Helical recognition of a Sphingomonas HPt domain-containing protein by a minibinder

The target was an HPt domain-containing protein from Sphingomonas, possibly represented by a single domain. Its site was a largely helical surface of nonpolar side chains bordered by polar and charged ones.

Target sequence: MPTFQPNAGAVVAADTQKTIAALDGALLDSMRMCMSFIEATQGSDLPAARSQKVLHSLSTGIASVVAGRSQVVSAIRHLNAIKQGSNIAPMNFGCPEGWEQMALDAGQPAPRADRPMPA

Starting 75-residue minibinder: SSEDRDNREHVRESFRAADRIAQDFERTGDAERALREIRELMDRVRRRGGKKAPQILQVLSLLEPFFRAQAEDQR

Here is the predicted structure of the unmutated complex.
């Protein structure tokens, strides 16, 4: 049976929460970048083919981050399985086993409320 | 022209609405509400139409799957 110190589990859980929140914030900001780019180019002489190259690259990057986020979620599921077979199985850290439970509690992605929209 | 001004305003209004949905989600974490609201915004853009509607929908189509995945994760 794997043996862990209880405070080590809490640190992993906190860093897991921060990791998912950062990925979600990056995804929302990337989508905001698409919006600000379109607004910035309205009425410009920029050819539509050039602007679509930018939007395509951003869209492809967003899809890659979504795929990466899926792998982090998979890692969290593996962490929950490890915890369930260990000395700390009865403990609740709110994140590795709280992925399903955290749907209500961790409805807070990284705070981005004061991020400026570009001019 | 008046049409060009209306088209630019349509983009601004739609993206500000999308950003409000995103800000509310960041504050509350309510992915089901964000998903419902972004789908309603997309429907409003489709119904209104106009020259810029395809470009607006291109961006909103990135947000909808993001909120859908969040809502699925919360279940």
């Amino acid at each position: 049976m794997p043996t862990f110190q209880p405070n080590a589990g809490a640190v992993v859980a906190a860093d897991t929460q921060k990791t998912i929140a950062a990925l979600d914030g990056a995804l929302l900001d990337s989508m905001r970048m698409c919006m600000s780019f379109i607004e910035a180019t309205q009425g410009s002489d920029l050819p539509a083919a050039r602007s679509q190259k930018v939007l395509h690259s951003l869209s492809t990057g967003i899809a890659s981050v979504v795929a990466g986020r899926s792998q982090v979620v998979s890692a969290i599921r593996h962490l929950n399985a490890i915890k369930q077979g260990s000395n700390i199985a009865p403990m609740n850290f709110g994140c590795p086993e709280g992925w399903e439970q955290m749907a209500l509690d961790a409805g807070q992605p990284a705070p981005r409320a004061d991020r400026p929209m570009p001019a | 022209s008046s049409e060009d001004r209306d088209n630019r305003e349509h983009v601004r209004e739609s993206f500000r609405a999308a950003d409000r949905i995103a800000q509310d989600f960041e504050r509350t974490g309510d992915a089901e509400r964000a998903l419902r609201e972004i789908r309603e915004l997309m429907d409003r853009v489709r119904r209104r139409g106009g020259k810029k509607a395809p470009q607006i929908l291109q961006v909103l189509s990135l947000l909808e799957p993001f909120f859908r995945a969040q809502a699925e994760d919360q279940r």

Target residues L27, L28, M31, C34, M35 and I38 formed the nonpolar patch, with D24, R32, E39, R69 and R77 supplying charges. The binder met this surface with helices 1 and 3. All structures and effects on binding described here came from computation rather than experiment. Each round made replacements in the working design, the best so far, and was judged against it.

1. E26Q scored far below the starting design. In helix 1, binder E26 had rested against target L28 and formed a salt bridge with target R32. Glutamine kept the size but removed the charge, and the variant could not be placed reliably, suggesting that the ion pair helped position the binder.

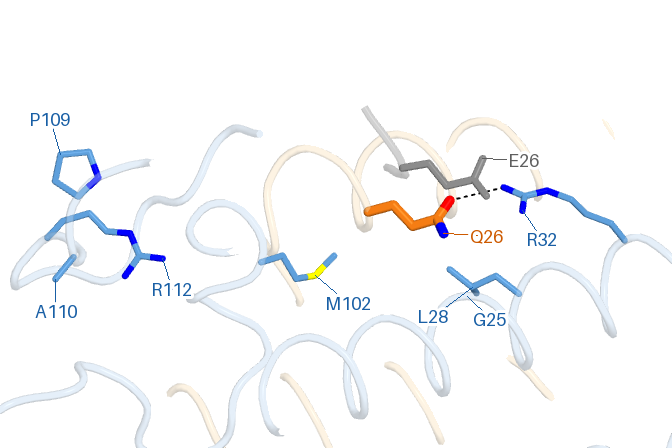
E26Q near target L28 and R32, with the old side chain gray, the new one orange and target residues blue. Here and below, any dashes link polar atoms that lie close in one sampled model; only those that persist from model to model count as bonds in the text.

2. F67T, in helix 3, was predicted to be very harmful. The phenylalanine had lain against target L28, and with threonine no dependable binding mode emerged. A short, partly polar side chain probably could not cover the leucine as the ring had.

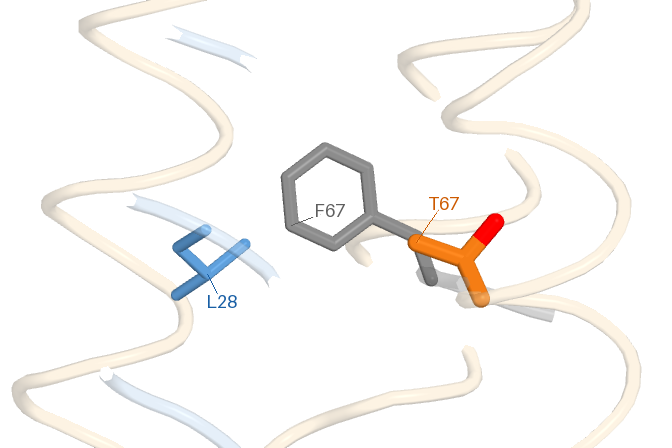
F67T beside target L28.

3. With L62A, predicted affinity decreased sharply. This helix 3 leucine had touched target M31 and S59, whereas the alanine variant had no well-defined placement. Trimming the side chain to a methyl group plausibly left a gap in the interface.

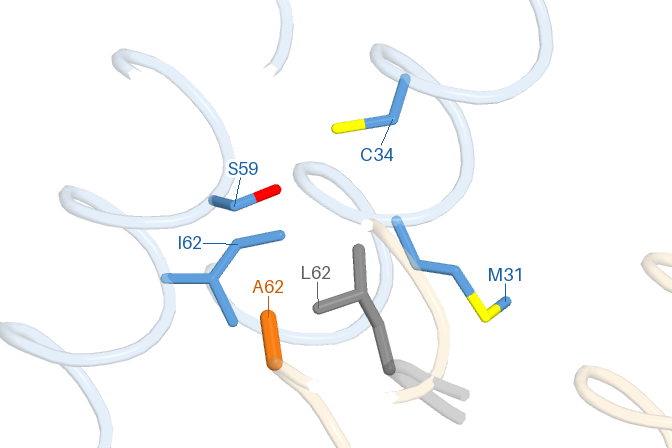
L62A with target M31, C34, S59 and I62.

4. Together, F15L and D19E ranked far worse. On helix 1, binder F15 had spanned target M35, I38 and E39, while binder D19 paired with target R32. The new complex was too uncertain to interpret, and the lost ring, the longer acid or both could have been responsible.

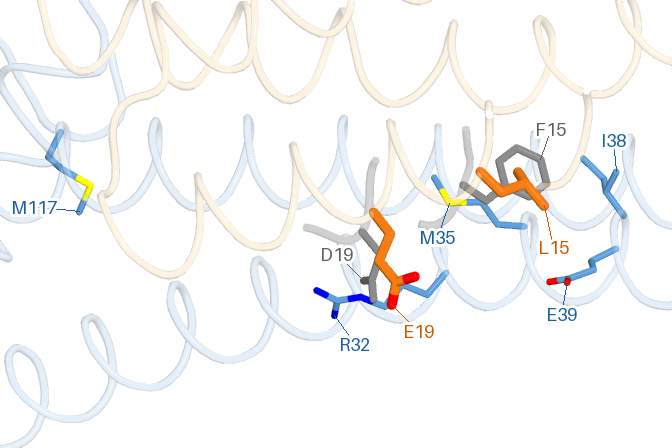
F15L and D19E with target R32, M35, I38 and E39.

5. F66Y scored below the working design. The original helix 3 ring contacted target D24, L27, L28 and M31; tyrosine kept all but M31. Binder Q55 also lost target I38, and binder D73 lost target W99. The added hydroxyl may have kept the ring from settling into its mostly nonpolar surroundings.

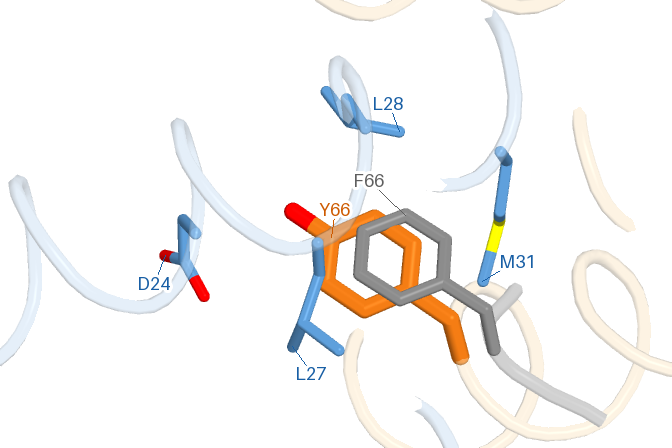
F66Y among target D24, L27, L28 and M31.

6. Q70N ranked better and was carried forward. On helix 3, glutamine had hydrogen-bonded to target D24, but the shorter asparagine bonded to target R69. The binder shifted, and its D73 exchanged contact with target W99 for target V73. The shorter amide apparently suited a better seating of this end of the helix.

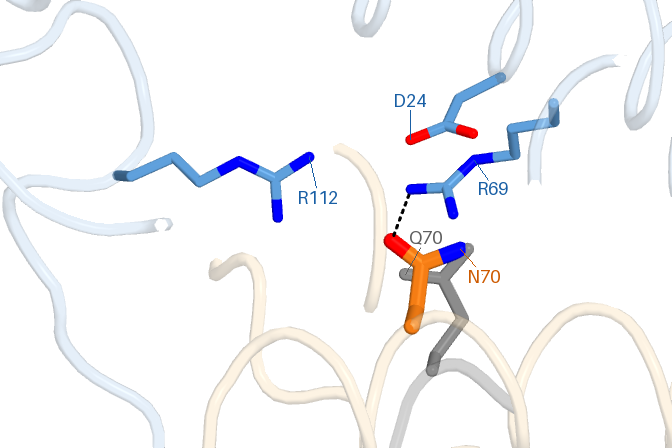
Q70N with target D24 and R69.

7. D6A was predicted to be harmless, but offered no gain and was not kept. Neither aspartate nor alanine at this early helix 1 position made lasting contact with the target.

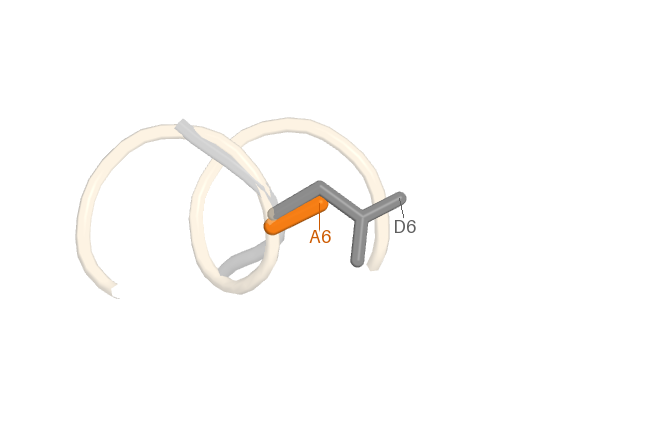
D6A, with no target residue close enough to draw.

8. Combining A31Q with L62R greatly decreased predicted affinity and left the binder's placement unresolved. Binder A31, in helix 2, had no regular target partner, while binder L62 lay against target M31 and S59. Burying a charge there was the likelier cause, although the replacements were not separated.

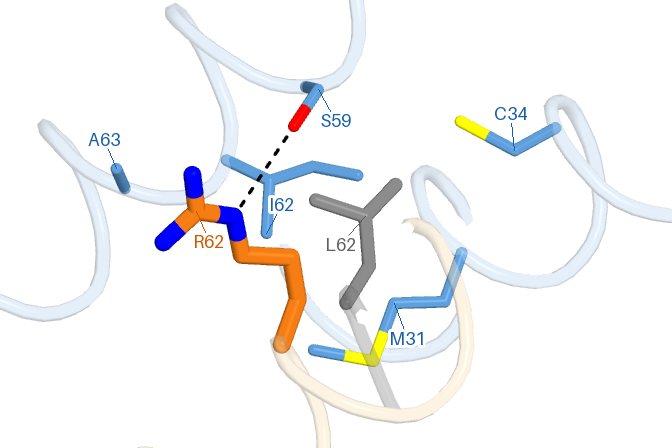
L62R with target M31, C34, S59 and I62.

9. V59F with D73W, both in helix 3, scored far below the working design. Binder V59 had fitted against target C34 and M35, and binder D73 by now formed salt bridges with target R69 and R77 while touching target V73. No trustworthy complex resulted. Crowding by phenylalanine and loss of the acid were both plausible causes.

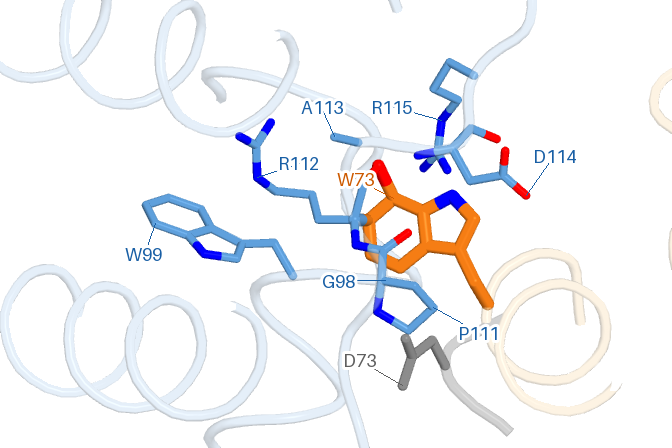
D73W with target W99, P111 and R112.

10. N7Q and K52R left the ranking essentially unchanged and were not adopted. Binder positions 7, in helix 1, and 52, in helix 3, only grazed target Q42 before and after. The arginine also brushed target G43 and the binder moved, but these contacts stayed marginal.

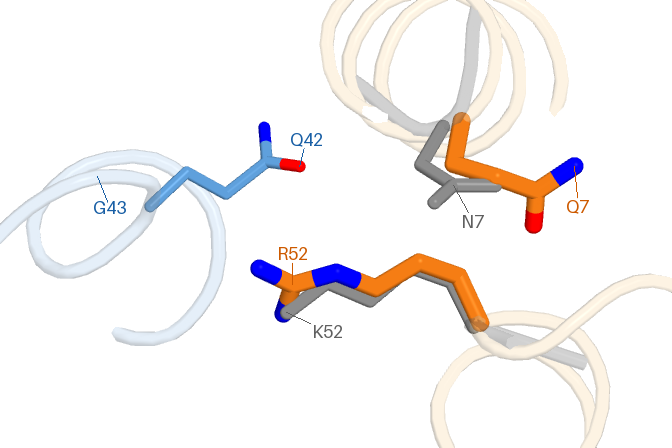
K52R and N7Q near target Q42 and G43.

11. L62H ranked far worse. Histidine retained leucine's contacts with target M31 and S59, reached target I62 and hydrogen-bonded to target S59. However, the binder shifted and its F66 lost target M31. The new bond probably could not repay the burial of a polar ring and the disturbed packing nearby.

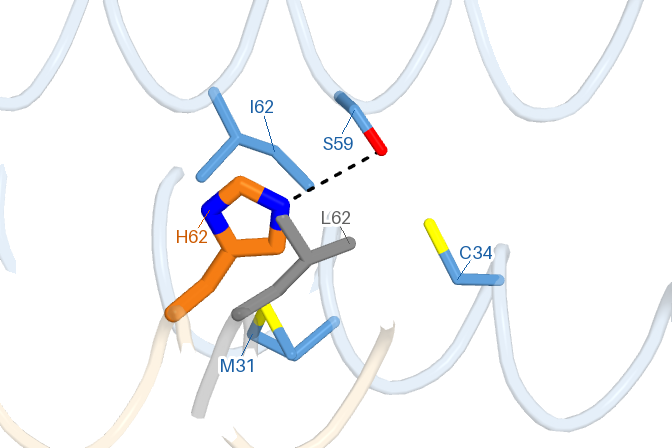
L62H with target M31, C34, S59 and I62.

12. R5E scored level with the working design and was set aside. Neither charge at this helix 1 position engaged the target consistently. Binder L62 lost its contact with target S59, at no evident cost.

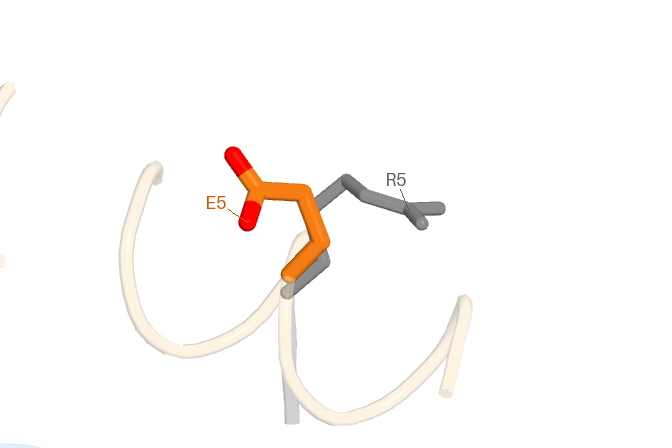
R5E, with no target residue in drawing range.

13. Predicted affinity held steady with Q23D and G29S, and neither was retained. In helix 1, a glancing contact with target R32 became a salt bridge, while binder loop position 29 remained unengaged. Because binder D19 and E26 already paired with that arginine, another acid may have had little to add.

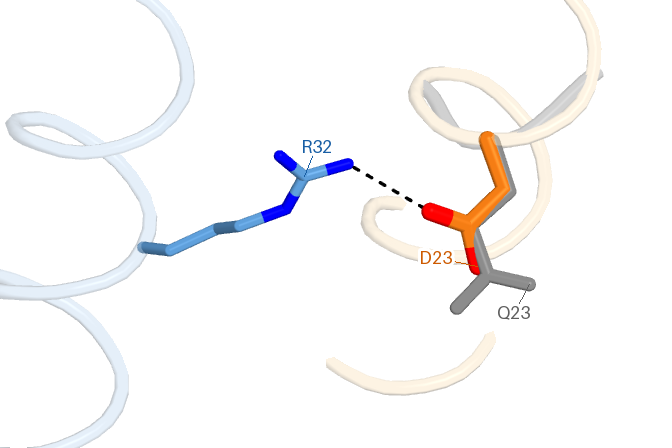
Q23D beside target R32.

14. R68E was predicted to be harmless but was not carried forward. This helix 3 position had no persistent target partner in either form. Binder D73 lost its contact with target V73 and its salt bridge to target R77, suggesting that these particular interactions were dispensable.

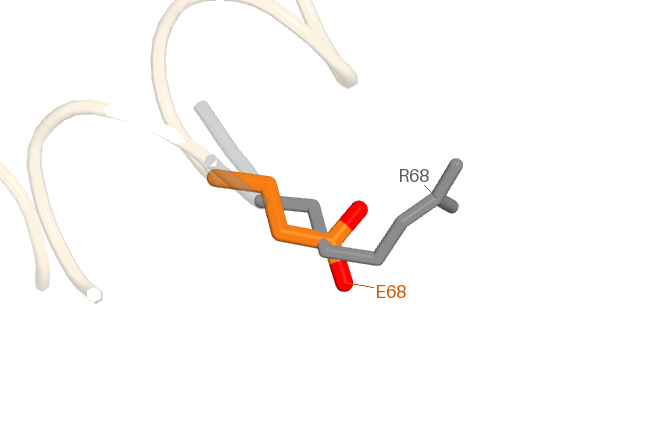
R68E, with no target residue near enough to show.

15. D73R ranked worse. Contact with target V73 survived, but the aspartate's salt bridges to target R69 and R77 gave way to a positive charge close to both, and the binder shifted. Repulsion was the natural explanation.

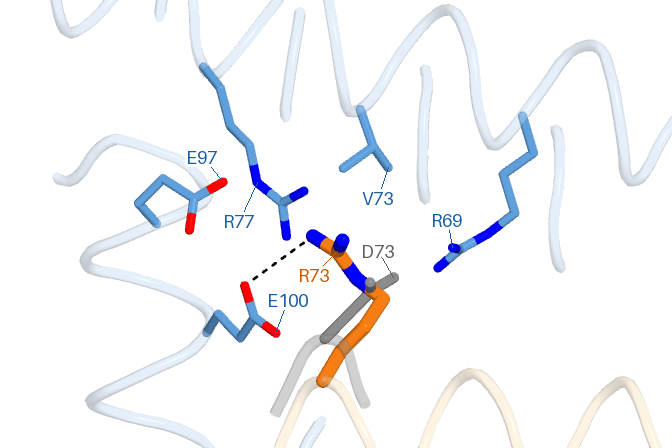
D73R with target R69, V73 and R77.

16. The pair F15Q and L63F was predicted to be very harmful. Binder Q15 kept target M35 but lost I38 and E39, while binder F63, in helix 3, added target L27 to the existing M31 contact. As the binder moved, its V11 reached target I38 and E39 and its R12 paired with target E39, but its F66 lost target M31. Losing the broad ring at position 15 may have unseated the interface, though this round could not apportion the blame.

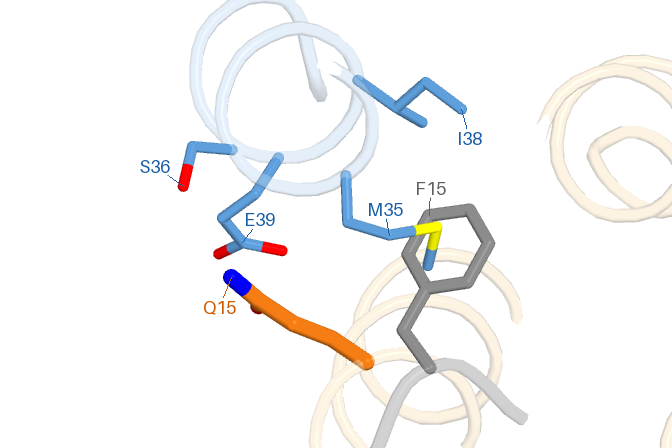
F15Q with target M35, I38 and E39.

17. D30Q with A69P scored far below the working design. Binder D30 lay in a loop without stable target contact, and binder A69 had only skimmed target R69. The variant yielded no credible docking, which those sparse contacts did not explain. Proline may have distorted helix 3 beside binder N70, but it was not tested alone.

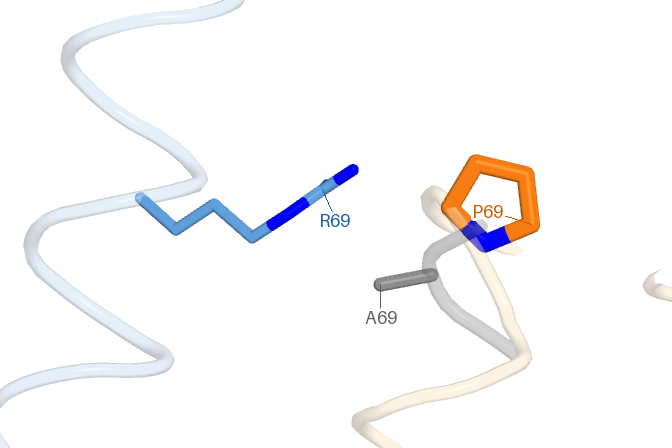
A69P laid onto the earlier design's pose, near target R69.

18. With H10N and L63F, predicted affinity increased, and both entered the working design. Position 10, in helix 1, had no sustained target contact before or after. Binder F63 kept target M31 and added M35, while binder L62 gained target C34. Fuller nonpolar packing was the likely benefit, although H10N could have contributed. The result also pointed to F15Q, alone or in combination, as the liability in round 16.

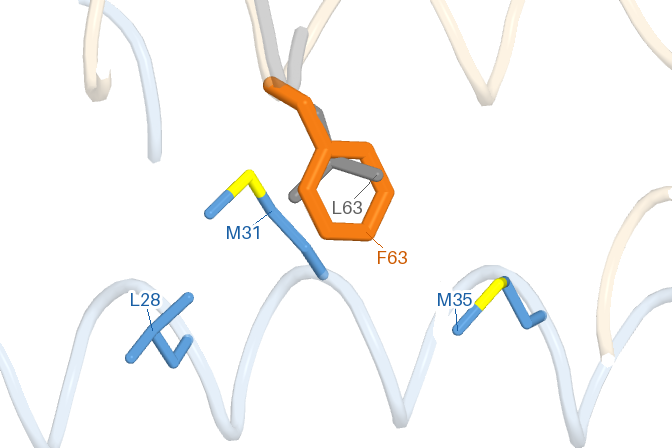
L63F with target L28, M31 and M35.

The best design overall carried H10N, L63F and Q70N. It ranked far better than the start, and its interface was predicted with confidence.

Final sequence: SSEDRDNRENVRESFRAADRIAQDFERTGDAERALREIRELMDRVRRRGGKKAPQILQVLSLFEPFFRANAEDQR

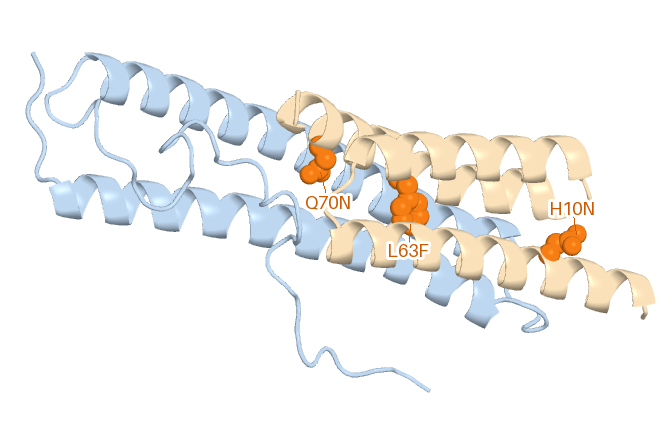
The final complex, with the target pale blue, the binder pale orange and side chains that differ from the start as orange spheres.

The predictions favored a binder with a nonpolar face on helix 3, where V59, L62, F63 and F66 covered the target patch from L27 to M35. Leucine was preferred at binder position 62, and phenylalanine at 66 and 67, although F67 was not among the final design's main contacts. On helix 1, they favored an acid at 26 facing target R32 and, on the evidence of paired replacements only, a ring at 15 over target M35 and I38. Near target R69 and R77, they favored a short amide at binder position 70 and an acid at 73.

The changes to avoid, by these predictions, were small or polar side chains in the binder's nonpolar face, a hydroxyl on its F66, loss of charge at 26, a positive charge at 73 and probably proline within helix 3. Changing charges away from the interface, or offering target R32 another acid, brought no predicted gain.